The target is an Asn/Gln amidotransferase domain-containing protein from Wolfiporia cocos.

Target sequence: MDIDAGRDVGAEGAVAYFDRVAAGREPKAVVNWITHELLGQLAKRRETFADNVISVAQMGELVDLMQARRITGTAGKTILRHMLDTRTSDPPSMIAEQLALFSAQSGGDALGAWCAEAVAALPDEADAVRRGNVKVVDKIVGRVMQISRGTADARAARDALLKMLQ

Starting minibinder: SELEEFREKLREAMERFDAIYFRYAELEEAGDEKALEKYQKRVQELHDKYIAAEDLEGGLEKFLEEVGQ

The predicted pose of the binder on its target:
Amino acid sequence: MDIDAGRDVGAEGAVAYFDRVAAGREPKAVVNWITHELLGQLAKRRETFADNVISVAQMGELVDLMQARRITGTAGKTILRHMLDTRTSDPPSMIAEQLALFSAQSGGDALGAWCAEAVAALPDEADAVRRGNVKVVDKIVGRVMQISRGTADARAARDALLKMLQ
Amino acid sequence: SELEEFREKLREAMERFDAIYFRYAELEEAGDEKALEKYQKRVQELHDKYIAAEDLEGGLEKFLEEVGQ
């Protein structure tokens, strides 16, 4: 009835997009990402949801990479902006590779090496953790983040360091 | 259902989001470049305050509410 109520067209388009992205995924994570990050960026850019160039496949893979901790939330925001800025159809995994945004995975060779280097650089802190002062581990995590230039998953680094130093 | 609650959250967000675009269009049609620049700057500032910040609980609602003022 109300032809000028564009929100019905836009809202149902966004709901259809949400349903497709959320298929096989955690819908709370998907709806929060769409409403907080995507809509925020579109509003800032003076774009409507119809202008959204990010495909269902791209958004789904972006959420998957973050849920699997392959990228950090900060990296996810960077990839989102890149897709909006360049209008590329490249998958987020390709963009993450191109921009060197993949996090170290728990138990991976790179994460293990960074943690070992950080421990060697902070022997007093490592000894304190071994003696049970576990909150000191956060200083060693900070060193891992420096060594990895921010690509390490801080939670995974913390877990790996605690395991190493028991 | 919980899924329908998420859909309704998205519908409500979209209503307010679309109002931002209509405000841009209204100012552009009026030809008031100073008001348009001021509004765009306000949208950017509120985005930085409520959306770009960590801990997004309630941030979107506040962003949309204040942009609509």
């Amino acid at each position: 009835m109300d032809i000028d109520a564009g929100r019905d067209v836009g809202a149902e388009g966004a709901v259809a997009y949400f349903d497709r992205v959320a298929a096989g995924r955690e819908p709370k994570a998907v709806v929060n990402w769409i409403t907080h990050e995507l809509l925020g960026q579109l509003a800032k850019r003076r774009e409507t949801f119809a202008d959204n160039v990010i495909s269902v496949a791209q958004m789904g893979e972006l959420v998957d990479l973050m849920q699997a901790r392959r990228i950090t939330g900060t990296a996810g925001k960077t990839i989102l902006r890149h897709m909006l800025d360049t209008r590329t159809s490249d998958p987020p995994s390709m963009i993450a590779e191109q921009l060197a945004l993949f996090s170290a995975q728990s138990g991976g060779d790179a994460l293990g090496a960074w943690c070992a280097e950080a421990v060697a650089a902070l022997p007093d802190e490592a000894d304190a953790v071994r003696r049970g002062n576990v909150k000191v581990v956060d200083k060693i995590v900070g060193r891992v983040m420096q060594i990895s230039r921010g690509t390490a998953d801080a939670r995974a680094a913390r877990d790996a360091l605690l395991k190493m130093l028991q | 259902s919980e899924l329908e609650e998420f859909r309704e959250k998205l519908r409500e967000a979209m209503e307010r989001f679309d109002a931002i675009y209509f405000r841009y269009a209204e100012l552009e049609e009026a030809g008031d470049e100073k008001a348009l620049e001021k509004y765009q700057k306000r949208v950017q500032e509120l985005h930085d305050k409520y959306i770009a910040a960590e801990d997004l609980e309630g941030g979107l609602e506040k962003f949309l509410e204040e942009v609509g003022q």

None of these binders has been made or tested, and both the structures and the effects on binding are predictions.

## Design 1: D18N

Asp18, in the binder's first helix, only grazes target Arg7 and Gly10. By prediction, the D18N variant should bind about as well as the starting design, which stays the best design so far. Asn18 just brushes target Val9, so removing the charge probably neither makes nor breaks anything useful.

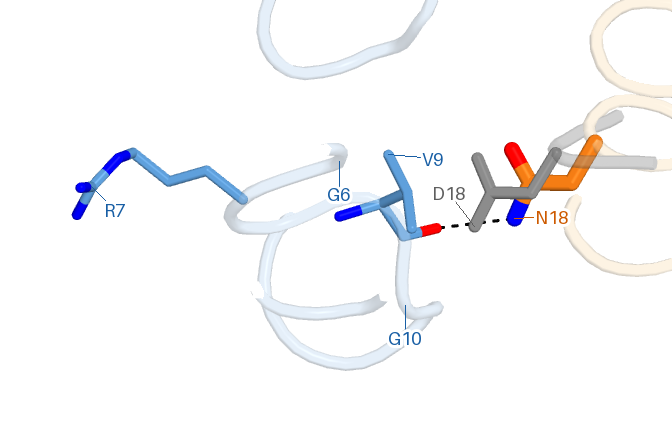
D18N, with the old side chain in gray, the new one in orange, and target Gly6, Arg7, Val9 and Gly10 in blue. The close-ups each come from a single predicted structure, whose polar contacts are dashed; only those that persist from model to model count as bonds in the text.

## Design 2: F6L

Binder Phe6, in the first helix, rests against target Phe18, Pro27, Lys28 and Val31. With F6L, the modelled binder appears to bind about as tightly, and the mutation is not kept. Leu6 loses Phe18 but holds the others, which suggests that a ring is not essential here.

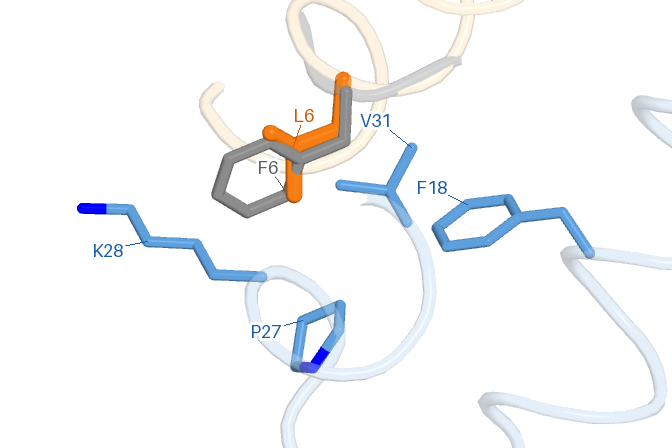
F6L beside target Phe18, Pro27, Lys28 and Val31.

## Design 3: E15R

Glu15, in the binder's first helix, has no lasting contact with the target. Our model suggests that E15R leaves recognition much as it is, so Glu15 stays. Arg15 forms a salt bridge with target Asp8, while binder Ile20 loses target Ala43. The gain and loss may cancel, or the ion pair may simply be worth little.

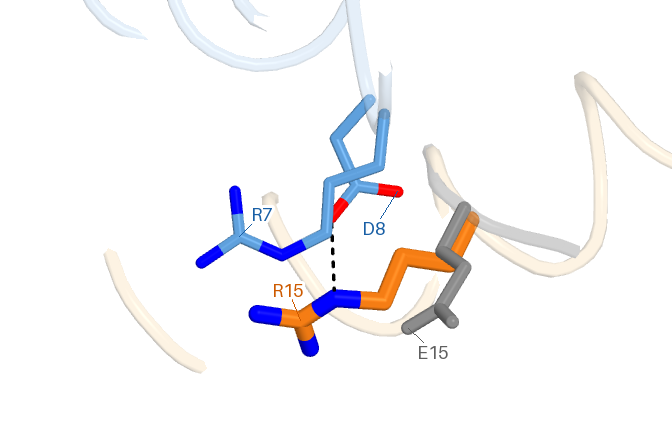
E15R beside target Arg7 and Asp8.

## Design 4: F6Y

This mutation adds a hydroxyl to binder Phe6, whose ring lies against target Phe18, Pro27, Lys28 and Val31. I'd call F6Y neutral for predicted binding, and it is set aside. Tyr6 keeps the same partners, and its hydroxyl apparently finds no use at the interface.

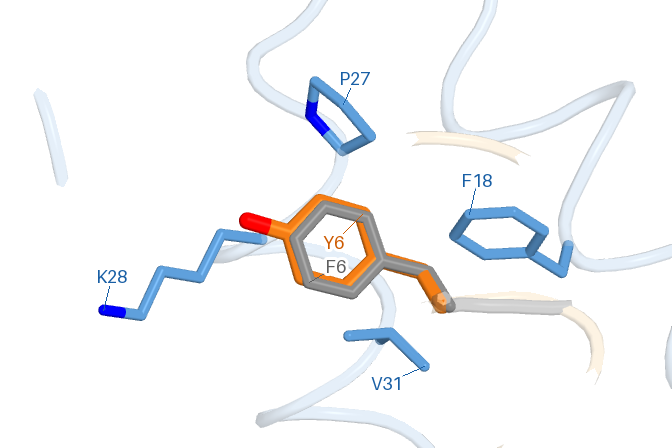
F6Y with target Phe18, Pro27, Lys28 and Val31.

## Design 5: D18E

Binder Asp18, in glancing contact with target Arg7 and Gly10, grows by a methylene and keeps its charge. The D18E variant is expected to bind about as well as the best design so far and is not adopted. Glu18 merely skims target Gly10 and Ala11, probably too lightly to matter.

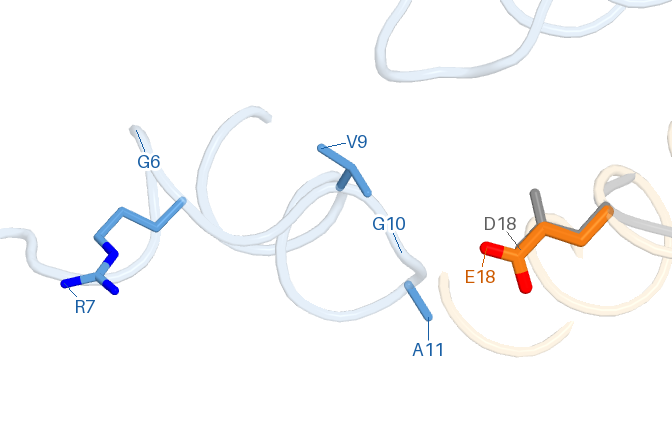
D18E near target Arg7, Gly10 and Ala11.

## Design 6: Q40R

Gln40, in the binder's second helix, lies against target Arg46. With Q40R, computed binding appears about as tight, and Gln40 is retained. Arg40 finds no stable partner, and binder Leu36 also loses Arg46. Like charges may be moving apart, though the contacts do not explain why this costs so little.

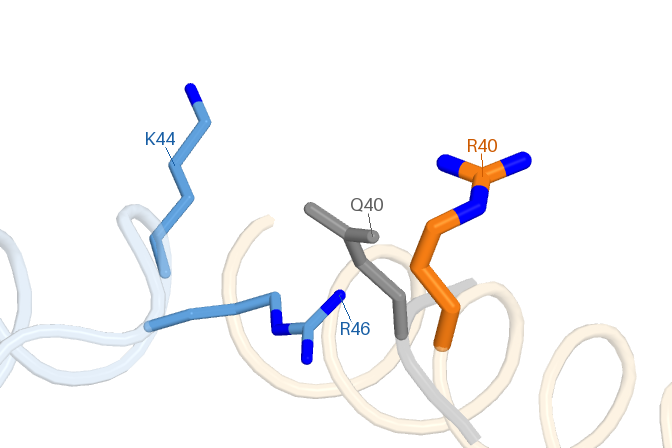
Q40R near target Lys44 and Arg46.

## Design 7: D18R

Binder Asp18, which scarcely reaches target Arg7 and Gly10, gives way to a long, positive side chain. Our model suggests that D18R enhances recognition of the target, and this becomes the best design so far.

Arg18 lies along target Arg7 and hydrogen-bonds to its backbone. Binder Tyr21 gains packing and a backbone hydrogen bond at target Ala43, while binder Phe17 trades target Leu42 and Thr48 for Gly40. Since Asn and Glu make little difference, the benefit probably comes from combining long reach with hydrogen-bond donors, perhaps helped by the shifts nearby.

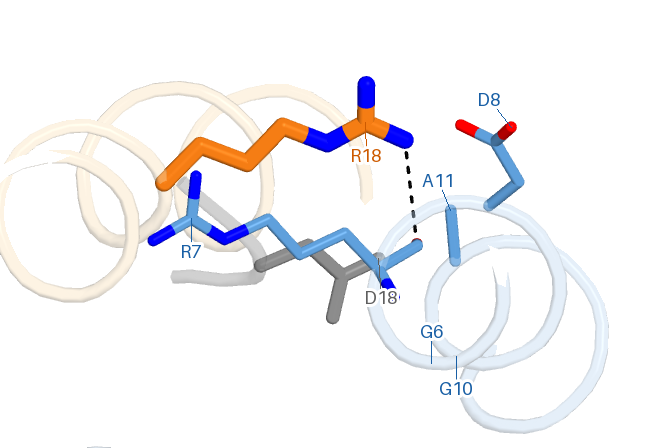
D18R near target Gly6, Arg7, Asp8, Gly10 and Ala11.

## Design 8: A52I

Ala52, in the binder's second helix, hydrogen-bonds through its backbone to target Lys77. I'd call A52I a heavy loser for predicted binding against the D18R design, and it is discarded.

Ile52 keeps only a faint contact with Lys77. The bond from binder Tyr21 to target Ala43 disappears, and binder Phe17 returns to its earlier partners. A bulky, β-branched residue may change how the helices sit on the target, with effects well beyond its own site.

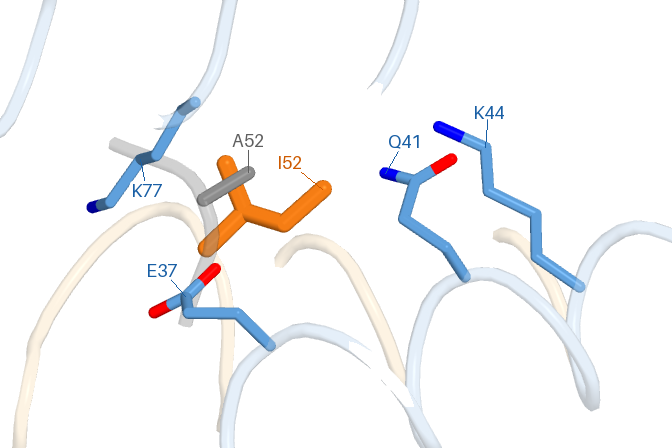
A52I with target Glu37, Gln41, Lys44 and Lys77.

## Design 9: R7N

The binder's own Arg7, in the first helix, lies across target Val15 and Phe18 and forms a salt bridge with Asp19. The R7N variant is predicted to bind far less tightly than the best design so far, so Arg7 stays. The variant cannot be placed reliably on the target, leaving its contacts unknown. Short, neutral asparagine presumably replaces neither arginine's aliphatic stem nor its charged tip.

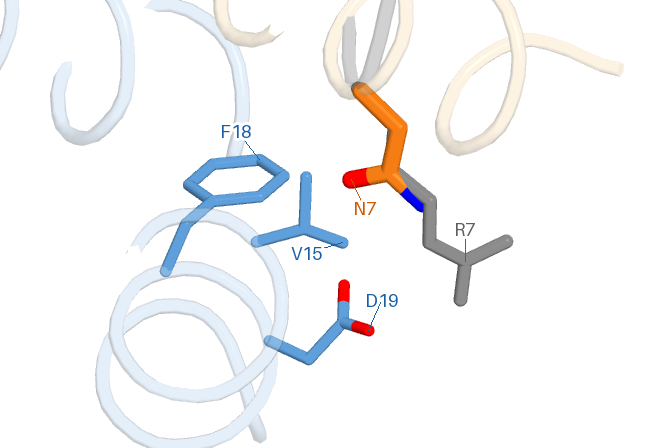
R7N with target Val15, Phe18 and Asp19.

## Design 10: F17Y

Phe17, in the binder's first helix, sits against target Leu39, Gly40 and Ala43. With F17Y, the modelled binder appears to bind more tightly, and the mutation joins D18R in the best design so far.

Tyr17 preserves that packing and adds hydrogen bonds to the backbone of target Thr35 and Gly40, although binder Met14 loses target Phe49. The hydroxyl probably pays here, unlike at binder position 6, because the ring holds it within reach of polar partners.

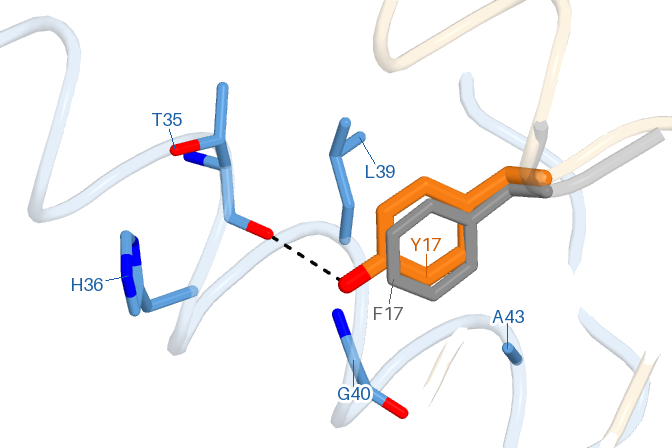
F17Y against target Thr35, His36, Leu39, Gly40 and Ala43.

## Design 11: Y17I

Isoleucine replaces binder Tyr17, which bonds to the backbone of target Thr35 and Gly40 and covers Leu39, Gly40 and Ala43. Our model suggests that Y17I severely hinders recognition, and Tyr17 is kept.

Ile17 reaches only Leu39 and Ala43, and the hydrogen bonds are gone. Binder Ala13 and Tyr21 also lose target Thr35 and Ala43, respectively. Both Phe and Tyr can cover Gly40, which suggests that a flat ring suits the space above this glycine better than a short, branched chain.

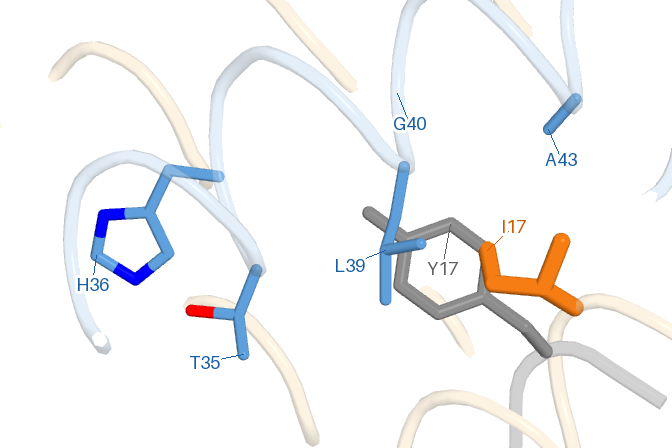
Y17I against target Thr35, His36, Leu39, Gly40 and Ala43.

## Design 12: H47Y

His47, in the binder's second helix, hydrogen-bonds to the backbone of target His36 and touches Gly40 and Lys44. I'd call H47Y neutral for computed binding, and it is not carried forward. Tyr47 bonds to target Glu37 instead and adds Gln41 to its packing, apparently an even exchange.

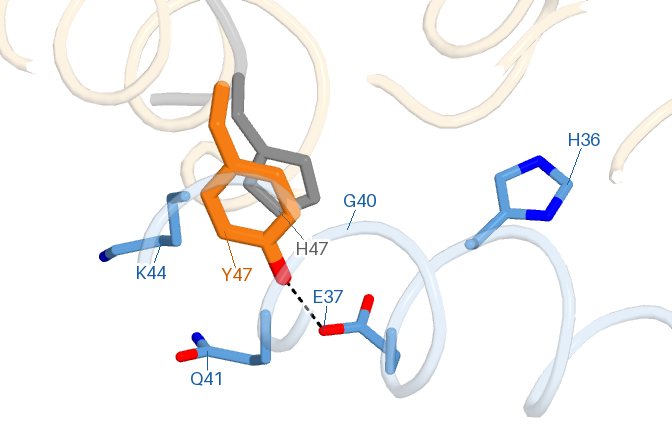
H47Y with target His36, Glu37, Gly40, Gln41 and Lys44.

## Design 13: M14L

Met14, in the binder's first helix, nestles against target Ala11, Ala14 and Leu39. The M14L variant is expected to bind about as well as the best design so far, which keeps Met14. Leu14 has the same partners, so either nonpolar chain seems to fit. Elsewhere, target Ala43 gains contact with binder Val43 but loses its hydrogen bond with binder Tyr21.

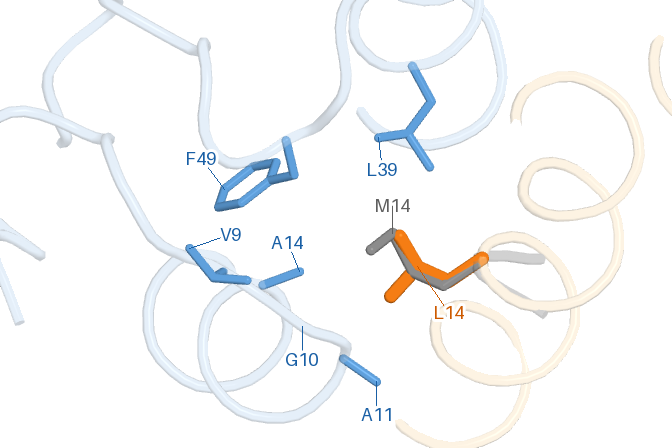
M14L among target Ala11, Ala14, Leu39 and Phe49.

## Design 14: V43A

Val43, in the binder's second helix, leans on target Lys44. With V43A, the modelled binder appears to bind far less tightly, and the mutation is dropped.

The new alanine has no persistent target contact. Binder Tyr17 also loses its hydrogen bonds to the target backbone and its hold on Leu39, and now touches target Val9. Valine may therefore act as a brace that keeps the tyrosine in place.

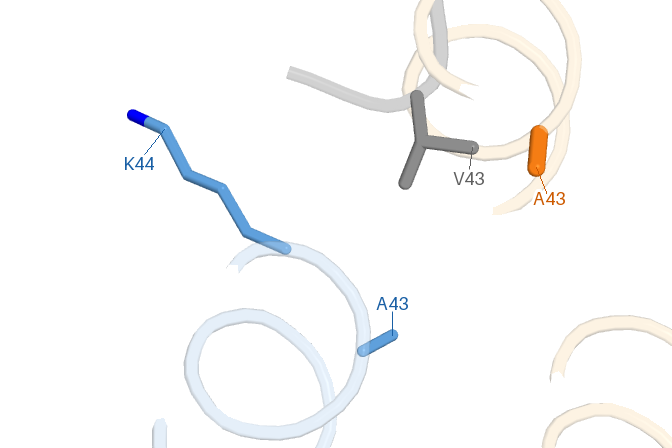
V43A beside target Ala43 and Lys44.

## Design 15: F6L

In the design carrying D18R and F17Y, binder Phe6 still meets target Phe18, Pro27, Lys28 and Val31. Our model suggests that F6L has little effect on recognition, and Phe6 remains. This time Leu6 keeps every partner, supporting the view that this patch accepts nonpolar bulk of different shapes.

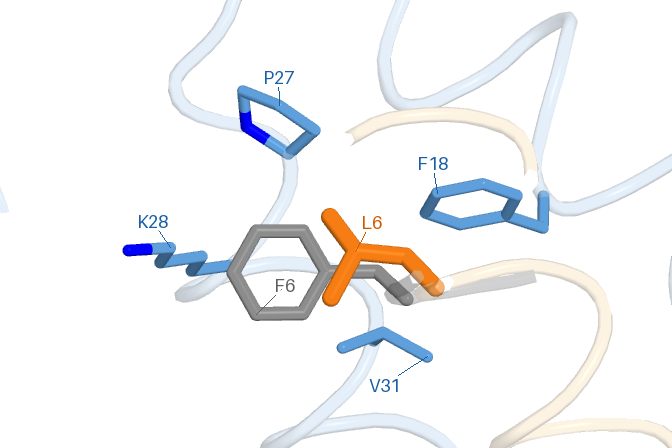
F6L among target Phe18, Pro27, Lys28 and Val31.

## Design 16: L10V

Leu10, in the binder's first helix, fits against target Ala14, Val15 and Phe18. I'd call L10V a loser for predicted binding, so Leu10 stays. Val10 touches the same residues, but binder Leu3 loses target Pro27. Valine is shorter and less suited to helices, so it may fill the site less snugly or unsettle the start of the helix.

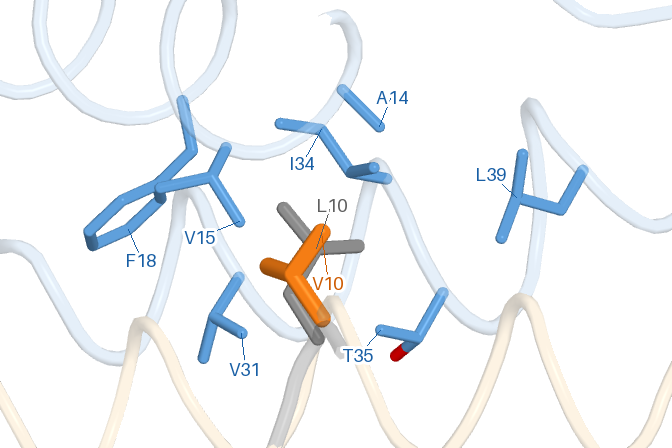
L10V among target Ala14, Val15, Phe18, Val31, Ile34, Thr35 and Leu39.

## The resulting binder

The best design overall carries D18R and F17Y. It is predicted to bind far better than the starting design, and its interface is modelled with confidence.

Final sequence: SELEEFREKLREAMERYRAIYFRYAELEEAGDEKALEKYQKRVQELHDKYIAAEDLEGGLEKFLEEVGQ

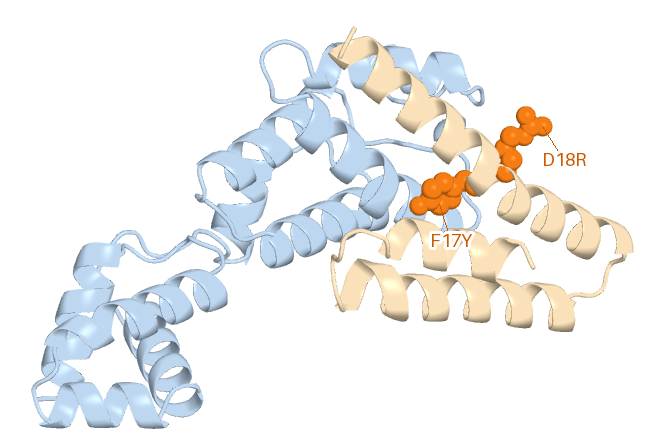
The whole final complex, with the target in pale blue, the binder in pale orange, and the side chains changed by F17Y and D18R as orange spheres.

The predictions favor a first helix that lays nonpolar side chains on the target and anchors them with polar bonds. Binder position 7 suits arginine, which covers target Val15 and Phe18 and pairs with Asp19. Position 10 prefers leucine to valine, whereas position 6 accepts Phe, Leu or Tyr and position 14 accepts Met or Leu. Tyrosine at 17 and arginine at 18 do best among the residues tried, probably because they hydrogen-bond to the target's backbone.

On the binder's second helix, the predictions favor valine at 43, against target Lys44, and a small alanine at 52, beside target Lys77, while position 47 takes His or Tyr. They argue against shortening binder Arg7, Leu10 or Val43, replacing the ring at 17 with a branched chain, or adding branched bulk at 52.